The target is the copper chaperone PCu(A)C from an Acetobacteraceae bacterium: MRRFACLAATLLAASPALAQTNGLEVAHAWSRPAAAGRVGVVYLTVTDSGTPDRLTGASSPVAEKAELHQSATVNGVATMRPVDGVPVAPGAPAVLGPGGYHLMLRGLKRPLAAGQSFPLTLNFAKAGTLTTTVTVAPFSAAAAGDMNGMGAMHHR

The starting design is a 93-residue minibinder: QGPEAKLTVLSLKKNKLSVRIEAGDYKVDVTVDVPKEPDGSLTEFDDEENGVTAYSRRKSDGDVAAEFFFSPKDDPDKKNAANFLITVKEDKQ

Predicted starting complex, target first:
């Protein structure tokens, strides 16, 4: 008779912390719904309990490129421009939120639908890489992580 | 690495928000409907020709919060893609 032989030589490493590297920890990674071929956005917070570092870039299999940007409003004109990094240190988290720093996903390879999740790899100048999960939040939710309610989306 | 992009509010009146989006050599003007009431409802807009998606809602103070996503067609490497979150005070009639 046929047998199912499953070789159990696969090593499973338990992570004692979230996607933590050198005291860096990612929290509240979220995105918005977006169509394939369009632009997406990622917001998140990186906390640091170790040595100071810099978030320098990111990548995800869902997009052709991910880039760090900073938004500002000057004289009634909203701008966004690329930046080469966001500093992070103990007591000084890197906050990527609406109206400030964010990751822009260029060239989405598939649509992002509310309730879906996708992987994101963050690059740090000293710590190297750290992978986290991004959750796509609906536009109808005050969903800068749900815990901020409406306030996190309001910038002048 | 994309260029700097900007969004200019042209007007907000009669529950219509008009903006200009500029990135690289792209410049588009769009007018979107916004919710009349600050009841949490969301108005969605999609201009597929210009590659603009927008979402807006009325805040309790009467201002409009709007999010714009710009993905122009025929954009090599998608380098002119942009997004904006704005809060806009309504113009007097």
């Amino acid at each position: 008779m046929r047998r199912f032989a499953c070789l159990a030589a696969t090593l499973l490493a338990a992570s004692p912390a979230l996607a933590q590297t050198n005291g860096l920890e990612v929290a509240h990674a979220w995105s918005r719904p977006a169509a394939a071929g369009r632009v997406g956005v990622v917001y998140l917070t990186v906390t640091d309990s170790g040595t100071p570092d810099r978030l320098t870039g990111a990548s995800s299999p869902v997009a052709e490129k991910a880039e760090l940007h900073q938004s500002a409003t000057v004289n009634g004109v909203a701008t966004m421009r690329p930046v080469d990094g966001v500093p992070v240190a103990p007591g000084a988290p890197a906050v990527l939120g609406p109206g400030g720093y964010h990751l822009m996903l260029r060239g989405l390879k598939r649509p992002l639908a509310a309730g879906q999740s996708f992987p994101l790899t963050l690059n740090f100048a000293k710590a190297g890489t750290l992978t986290t999960t991004v959750t796509v939040a609906p536009f109808s939710a005050a969903a800068a992580g749900d815990m901020n309610g409406m306030g996190a989306m309001h910038h002048r | 690495q994309g260029p700097e992009a900007k969004l200019t509010v042209l007007s907000l009146k009669k529950n219509k928000l008009s903006v200009r989006i500029e990135a690289g050599d792209y410049k588009v003007d769009v007018t979107v409907d916004v919710p009349k009431e600050p009841d949490g409802s969301l108005t969605e807009f999609d201009d597929e020709e210009n590659g603009v998606t927008a979402y807006s809602r009325r805040k309790s103070d009467g201002d409009v919060a709007a999010e714009f996503f710009f993905s122009p067609k025929d954009d090599p490497d998608k380098k002119n893609a942009a997004n904006f979150l704005i809060t806009v005070k309504e113009d007097k009639q």

The binder's first strand pairs with the target's backbone at Ala78 and Met80. Nearby binder strands cover a hydrophobic surface around the target's Val39 and Val41, bordered by Arg32, Arg38 and Arg106. All structures and changes in binding described here are computed predictions, not measurements. Edited positions always belong to the binder, and the residues they touch to the target.

The first trial changes alanine 65 to leucine and leucine 85 to aspartate. Ala65 has no steady contact, and Leu85 rests on Pro98. The modelled interaction gets stronger, and both edits are kept. Asp85 still meets Pro98 and adds a hydrogen bond to Tyr43. Since Leu65 stays off the target, that bond is the likelier cause, though neither edit is tested alone.

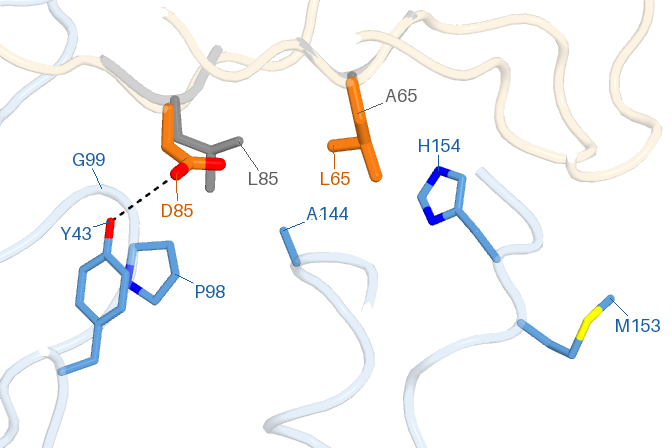
Leucine 85 to aspartate and alanine 65 to leucine, with old side chains gray, new ones orange, and target residues including Tyr43 and Pro98 blue. Throughout, dashed lines are the polar contacts of just the one model drawn; the text goes by what most predictions agree on, which may be fewer bonds.

The next trial changes glutamate 4 to aspartate, lysine 6 to alanine, leucine 42 to valine and arginine 57 to leucine. Glu4 lies against Arg81, Lys6 against Val77 and Thr79, and Leu42 against Phe139, whose backbone accepts a hydrogen bond from Arg57. The calculation strongly disfavors the variant and finds no reliable pose. Shortening so many contacting side chains may remove too much support.

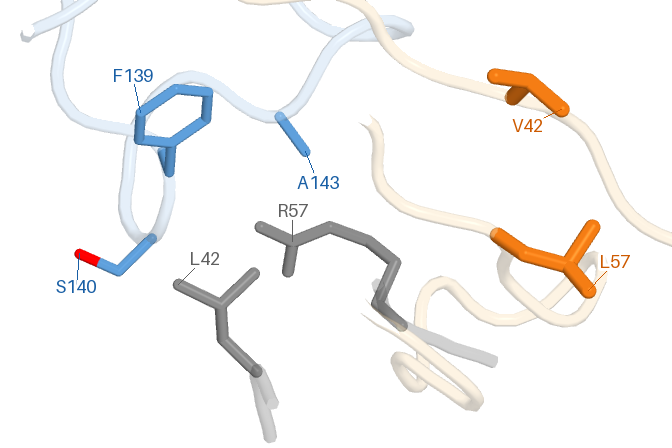
Arginine 57 to leucine and leucine 42 to valine, overlaid on the earlier pose near Phe139 and Ser140.

Phenylalanine 69 to isoleucine is paired with alanine 81 to valine. Phe69 spans Arg32, Val39, Val41 and Phe139, while Ala81 sits against Val39, Met104 and Arg106. By the model, this design is much less likely to bind. Ile69 reaches only Val39, suggesting that a branched chain cannot replace the broad ring. Val81 keeps alanine's neighbors but may crowd them.

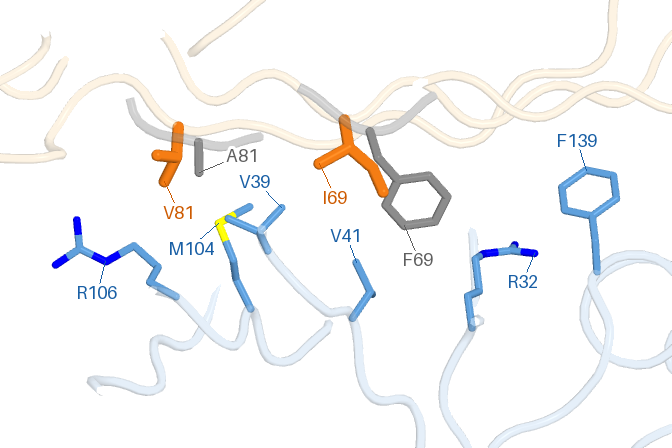
Alanine 81 to valine and phenylalanine 69 to isoleucine, around Val39, Val41 and Met104.

Alanine 81 to isoleucine revisits that spot, alongside aspartate 61 to asparagine in a loop with no steady contact. The modelled interaction gets much weaker. Ile81 loses Arg106, and the binder's Phe69 loses Arg32. With Asn61 still off the target, excess bulk at 81 is the likelier explanation.

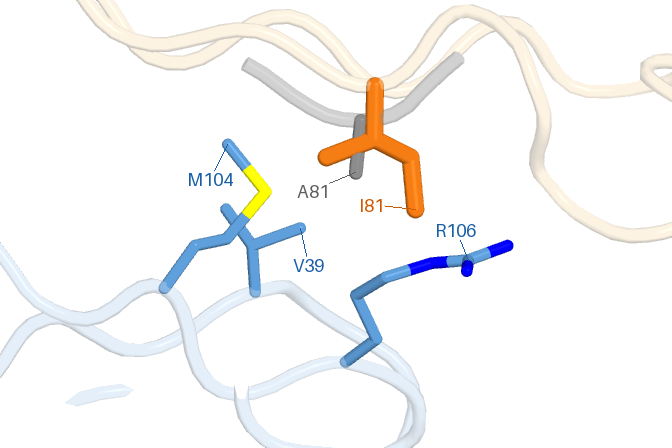
Alanine 81 to isoleucine, beside Val39, Met104 and Arg106.

Another trial combines valine 9 to asparagine, aspartate 61 to leucine, alanine 81 to valine and phenylalanine 84 to tyrosine. Of the newly edited residues, Val9 grazes Gly76 and Phe84 covers Ala78, Thr79 and Met80. The result is heavily disfavored by the calculation, with no dependable pose. Crowding at 81 would fit, but the other edits may contribute.

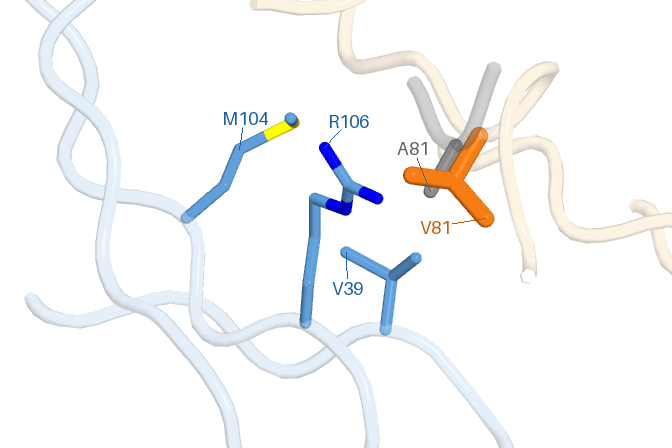
Alanine 81 to valine, with Val39, Met104 and Arg106.

Glutamine 1 to histidine comes with isoleucine 86 to phenylalanine. Gln1 touches Pro82 and makes a backbone hydrogen bond with the target's Glu67, while Ile86 only brushes Ala78. The modelled interaction is essentially unchanged, and neither edit is kept. His1 loses that bond and Phe86 settles against Ala78, so the effects may be small or may cancel.

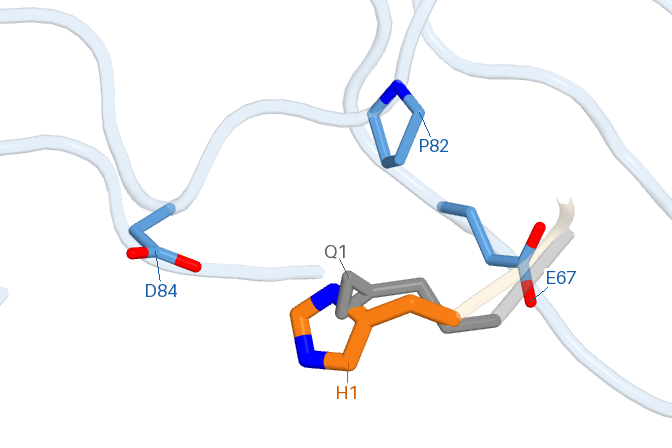
Glutamine 1 to histidine, near the target's Glu67 and Pro82.

Glutamate 67 to lysine and lysine 78 to phenylalanine follow. The binder's Glu67 forms a salt bridge with Arg32 and touches Phe139, and the backbone of Lys78 bonds to Arg106. Binding becomes far less likely, by the model, and the pose shifts. Lys67 bonds to Tyr43 but puts a positive charge beside Arg32, a probable source of repulsion. Phe78 leans on Arg106 and Gly107 without the backbone bond.

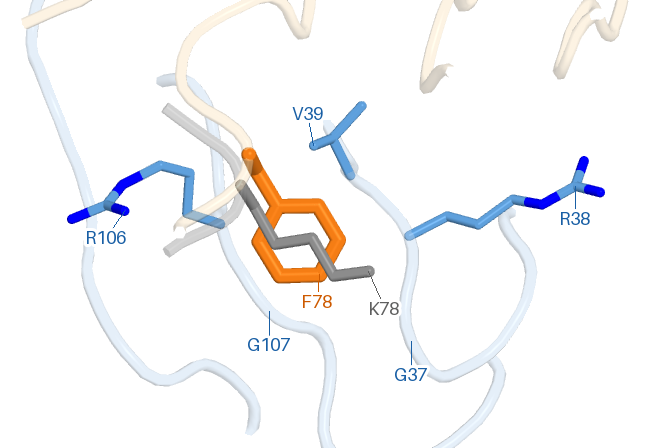
Lysine 78 to phenylalanine, near Arg106 and Gly107.

Next come tyrosine 55 to phenylalanine and aspartate 85 to leucine. Tyr55 rests on Phe139, and Asp85 touches Pro98 and bonds to Tyr43. The modelled interaction gets weaker than in the best design so far. Phe55 and Leu85 preserve the packing, but the bond to Tyr43 disappears, perhaps leaving its hydroxyl short of a partner.

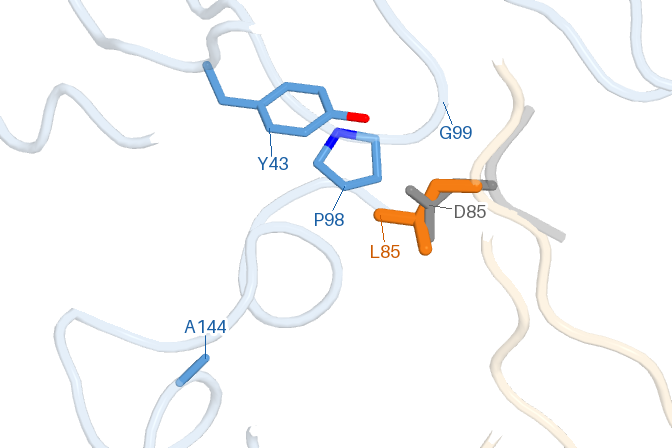
Aspartate 85 to leucine, beside Tyr43, Pro98 and Gly99.

Glutamine 1 to glutamate and aspartate 77 to threonine alter residues whose backbones bond to the target's Glu67 and Arg106, respectively. The calculation shows no real preference, so the best design so far stands. Both new residues make only glancing contact, which suggests that these loop bonds contribute little.

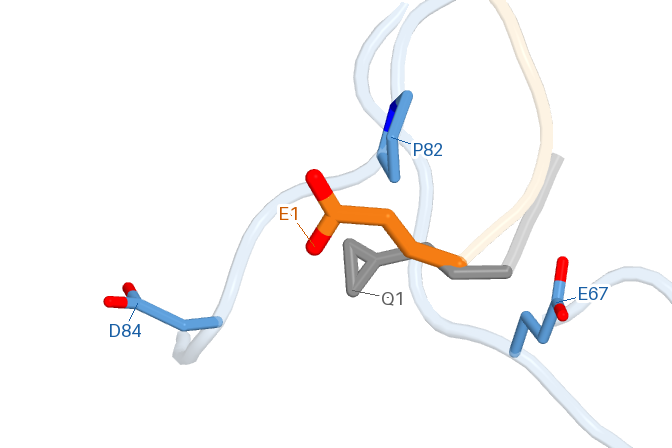
Glutamine 1 to glutamate, beside the target's Glu67 and Pro82.

The following trial changes serine 41 to glutamate, tyrosine 55 to phenylalanine, serine 71 to threonine and phenylalanine 84 to leucine. Ser41 has no steady partner, Tyr55 meets Phe139, Ser71 meets Arg38, and Phe84 covers Ala78 through Met80. The calculation favors this set, and all four edits carry forward. In a shifted pose, Glu41 reaches His154, Phe55 adds Arg32 and Pro33, Thr71 bonds to the Val39 backbone, and Leu84 keeps the ring's contacts. The binder's Glu67 now bonds to Tyr43, and Asp85 to the Gly99 backbone. A better overall fit seems likely, with no single edit isolated.

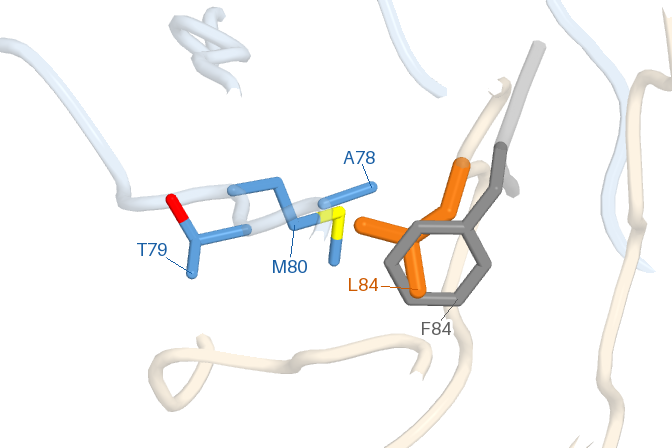
Phenylalanine 84 to leucine, against Ala78, Thr79 and Met80.

On this background, a trial changes glutamate 41 to alanine, glutamate 67 to arginine, leucine 84 to glutamine and aspartate 85 to glutamate. The old residues engage His154, Arg32 and Tyr43, the Ala78 strand, and Pro98 and Gly99, respectively. The variant is far less likely to bind, by the model, and yields no trustworthy pose. A positive charge facing Arg32 is again suspect, as is a polar amide on the surface that Leu84 covers.

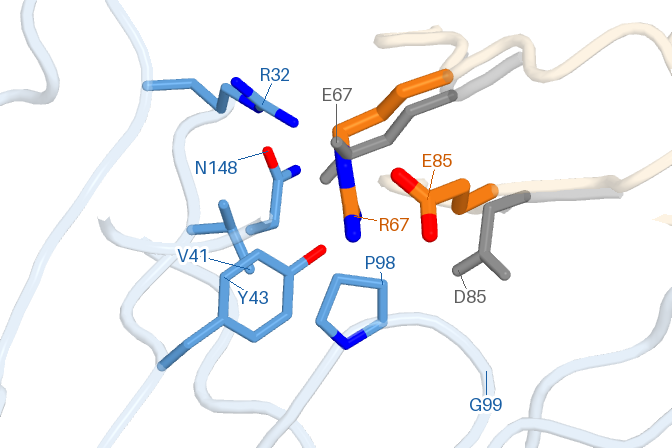
Aspartate 85 to glutamate and glutamate 67 to arginine, overlaid on the earlier pose near Arg32, Tyr43 and Pro98.

Phenylalanine 69 to glutamine accompanies alanine 82 to methionine. Phe69 now covers Arg32 and Val39 through Val41, and Ala82 touches Met80. The modelled interaction weakens sharply. Met82 keeps its contact, but Gln69 meets only Val39. Its new hydrogen bond to that backbone probably cannot repay the lost ring packing.

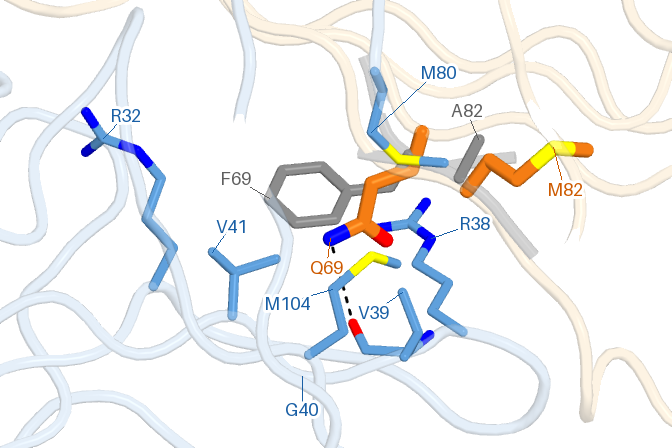
Phenylalanine 69 to glutamine and alanine 82 to methionine, near Val39, Val41 and Met80.

Leucine 42 to threonine and threonine 53 to glutamate replace a contact with Met150 and a hydrogen bond to Arg38. The pair is strongly disfavored by the calculation. Thr42 meets Phe139 and Glu53 gains a salt bridge to Arg38, but the pose moves, parting the binder's Phe55 from Arg32 and its Glu67 from Tyr43. Those losses may outweigh the new charge pair.

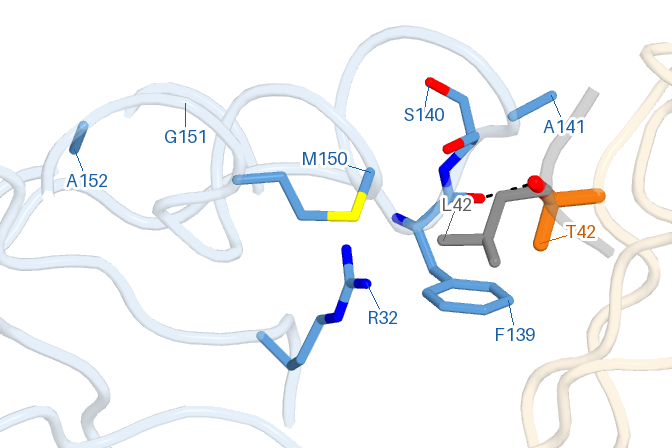
Leucine 42 to threonine, near Phe139 and Met150.

Glutamate 41 to methionine is then tried with aspartate 85 to leucine. Glu41 lies against His154, while Asp85 touches Pro98 and bonds to the Gly99 backbone. The modelled interaction gets stronger, making this the best design so far. Met41 only skims Ser140, Met153 and His154, and Leu85 lies across Pro98 and Gly99. Leucine may suit position 85 now because the binder's Glu67 already satisfies Tyr43, although Met41 could share the credit.

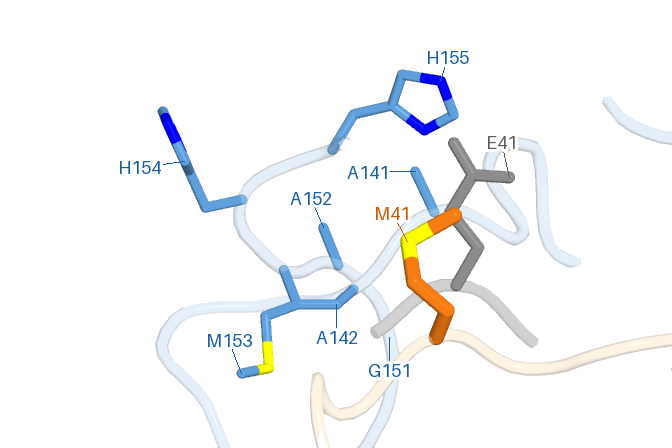
Glutamate 41 to methionine, near Met153 and His154.

Aspartate 46 to tyrosine comes with lysine 79 to tryptophan. Asp46 forms a salt bridge with Arg38, and Lys79 grazes Arg106. By the model, the design is much less likely to bind. The pose shifts, Tyr46 merely leans on Arg38, and Trp79 finds no steady partner. Losing the charge pair is a plausible cause.

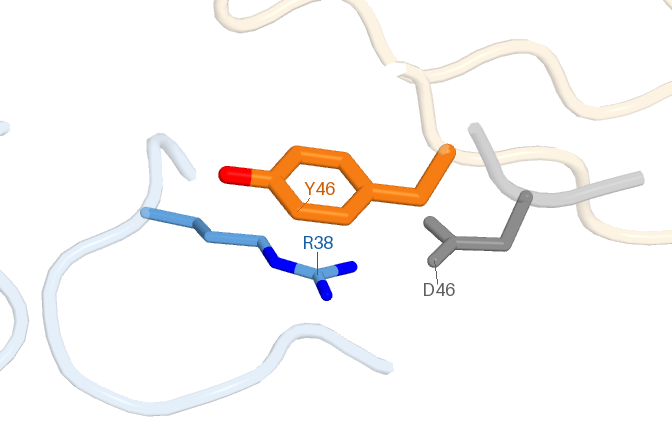
Aspartate 46 to tyrosine, beside Arg38.

A further trial changes aspartate 46 to glutamate, phenylalanine 70 to isoleucine, aspartate 77 to glutamate and alanine 81 to valine. Asp46 pairs with Arg38, Phe70 brushes Val39, Asp77 brushes Arg106, and Ala81 nestles among Val39, Met104 and Arg106. The calculation disfavors this by a wide margin and gives no convincing pose. The charges are preserved, so fit is the likelier problem, perhaps again at 81.

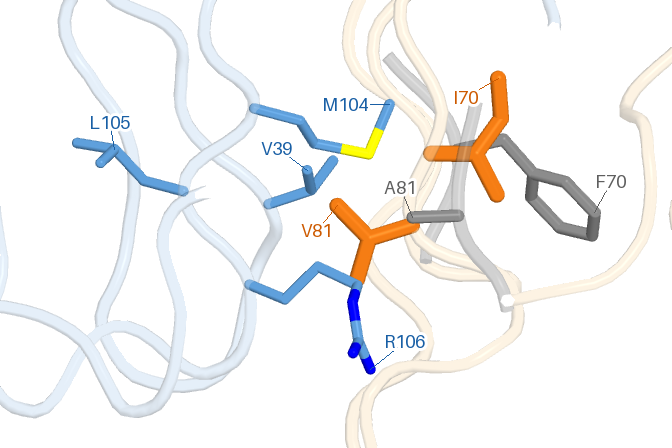
Alanine 81 to valine and phenylalanine 70 to isoleucine, overlaid on the earlier pose near Val39, Met104 and Arg106.

Methionine 41 to lysine and leucine 42 to glutamate alter a loop where Met41 skims Ser140, Met153 and His154 and Leu42 grazes Arg32. The modelled interaction stays about level, and the edits are dropped. Lys41 just reaches Ala142, while Glu42 meets Phe139 and forms a salt bridge with Arg32. The bridge may add little because the binder's Glu67 already pairs with that arginine.

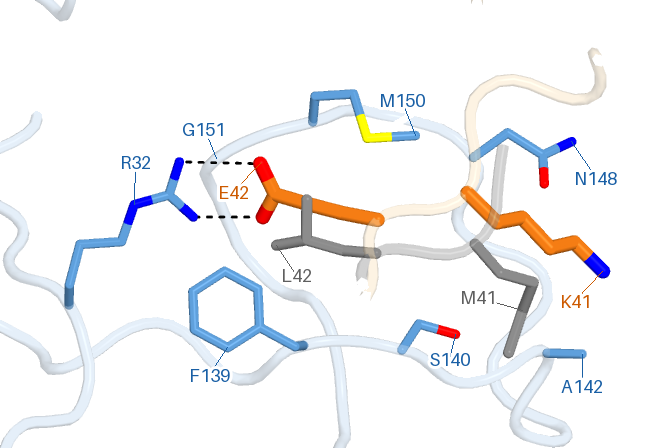
Leucine 42 to glutamate and methionine 41 to lysine, near Arg32, Phe139 and Ala142.

The best design overall differs from the start by Met41, Phe55, Leu65, Thr71 and Leu84, with position 85 back at leucine. Its predicted interface is confident, and the calculation favors it greatly over the starting design: QGPEAKLTVLSLKKNKLSVRIEAGDYKVDVTVDVPKEPDGMLTEFDDEENGVTAFSRRKSDGDVLAEFFFTPKDDPDKKNAANLLITVKEDKQ

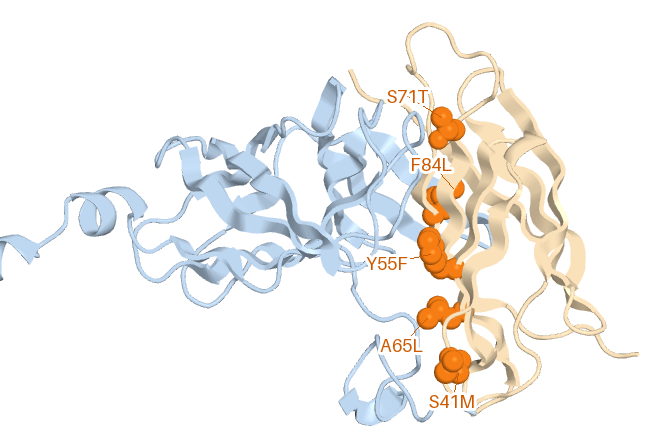
The final complex, with the target pale blue, the binder pale orange and changed side chains as orange spheres.

For this target, the predictions favor a binder that pairs Ala5 and Leu7 with the target's backbone at Met80 and Ala78 and keeps a broad ring, Phe69, over Val39 and Val41. They favor small Ala81 against Val39, Met104 and Arg106, a hydrophobic residue at 84, and a ring at 55, which can reach Arg32 and Pro33. The target's arginines are best met by Glu67 at Arg32 and by Asp46, with neutral Thr53, at Arg38. The target's Tyr43 appears to want a polar partner, and leucine suits 85 once another residue supplies one. Binder positions 1 and 41 seem tolerant.

Although the edits always come in groups, the predictions consistently disfavor designs that enlarge position 81, remove the ring at 69 or put a positive charge at 67. An extra salt bridge brings no predicted gain here, least of all when established contacts are lost with it.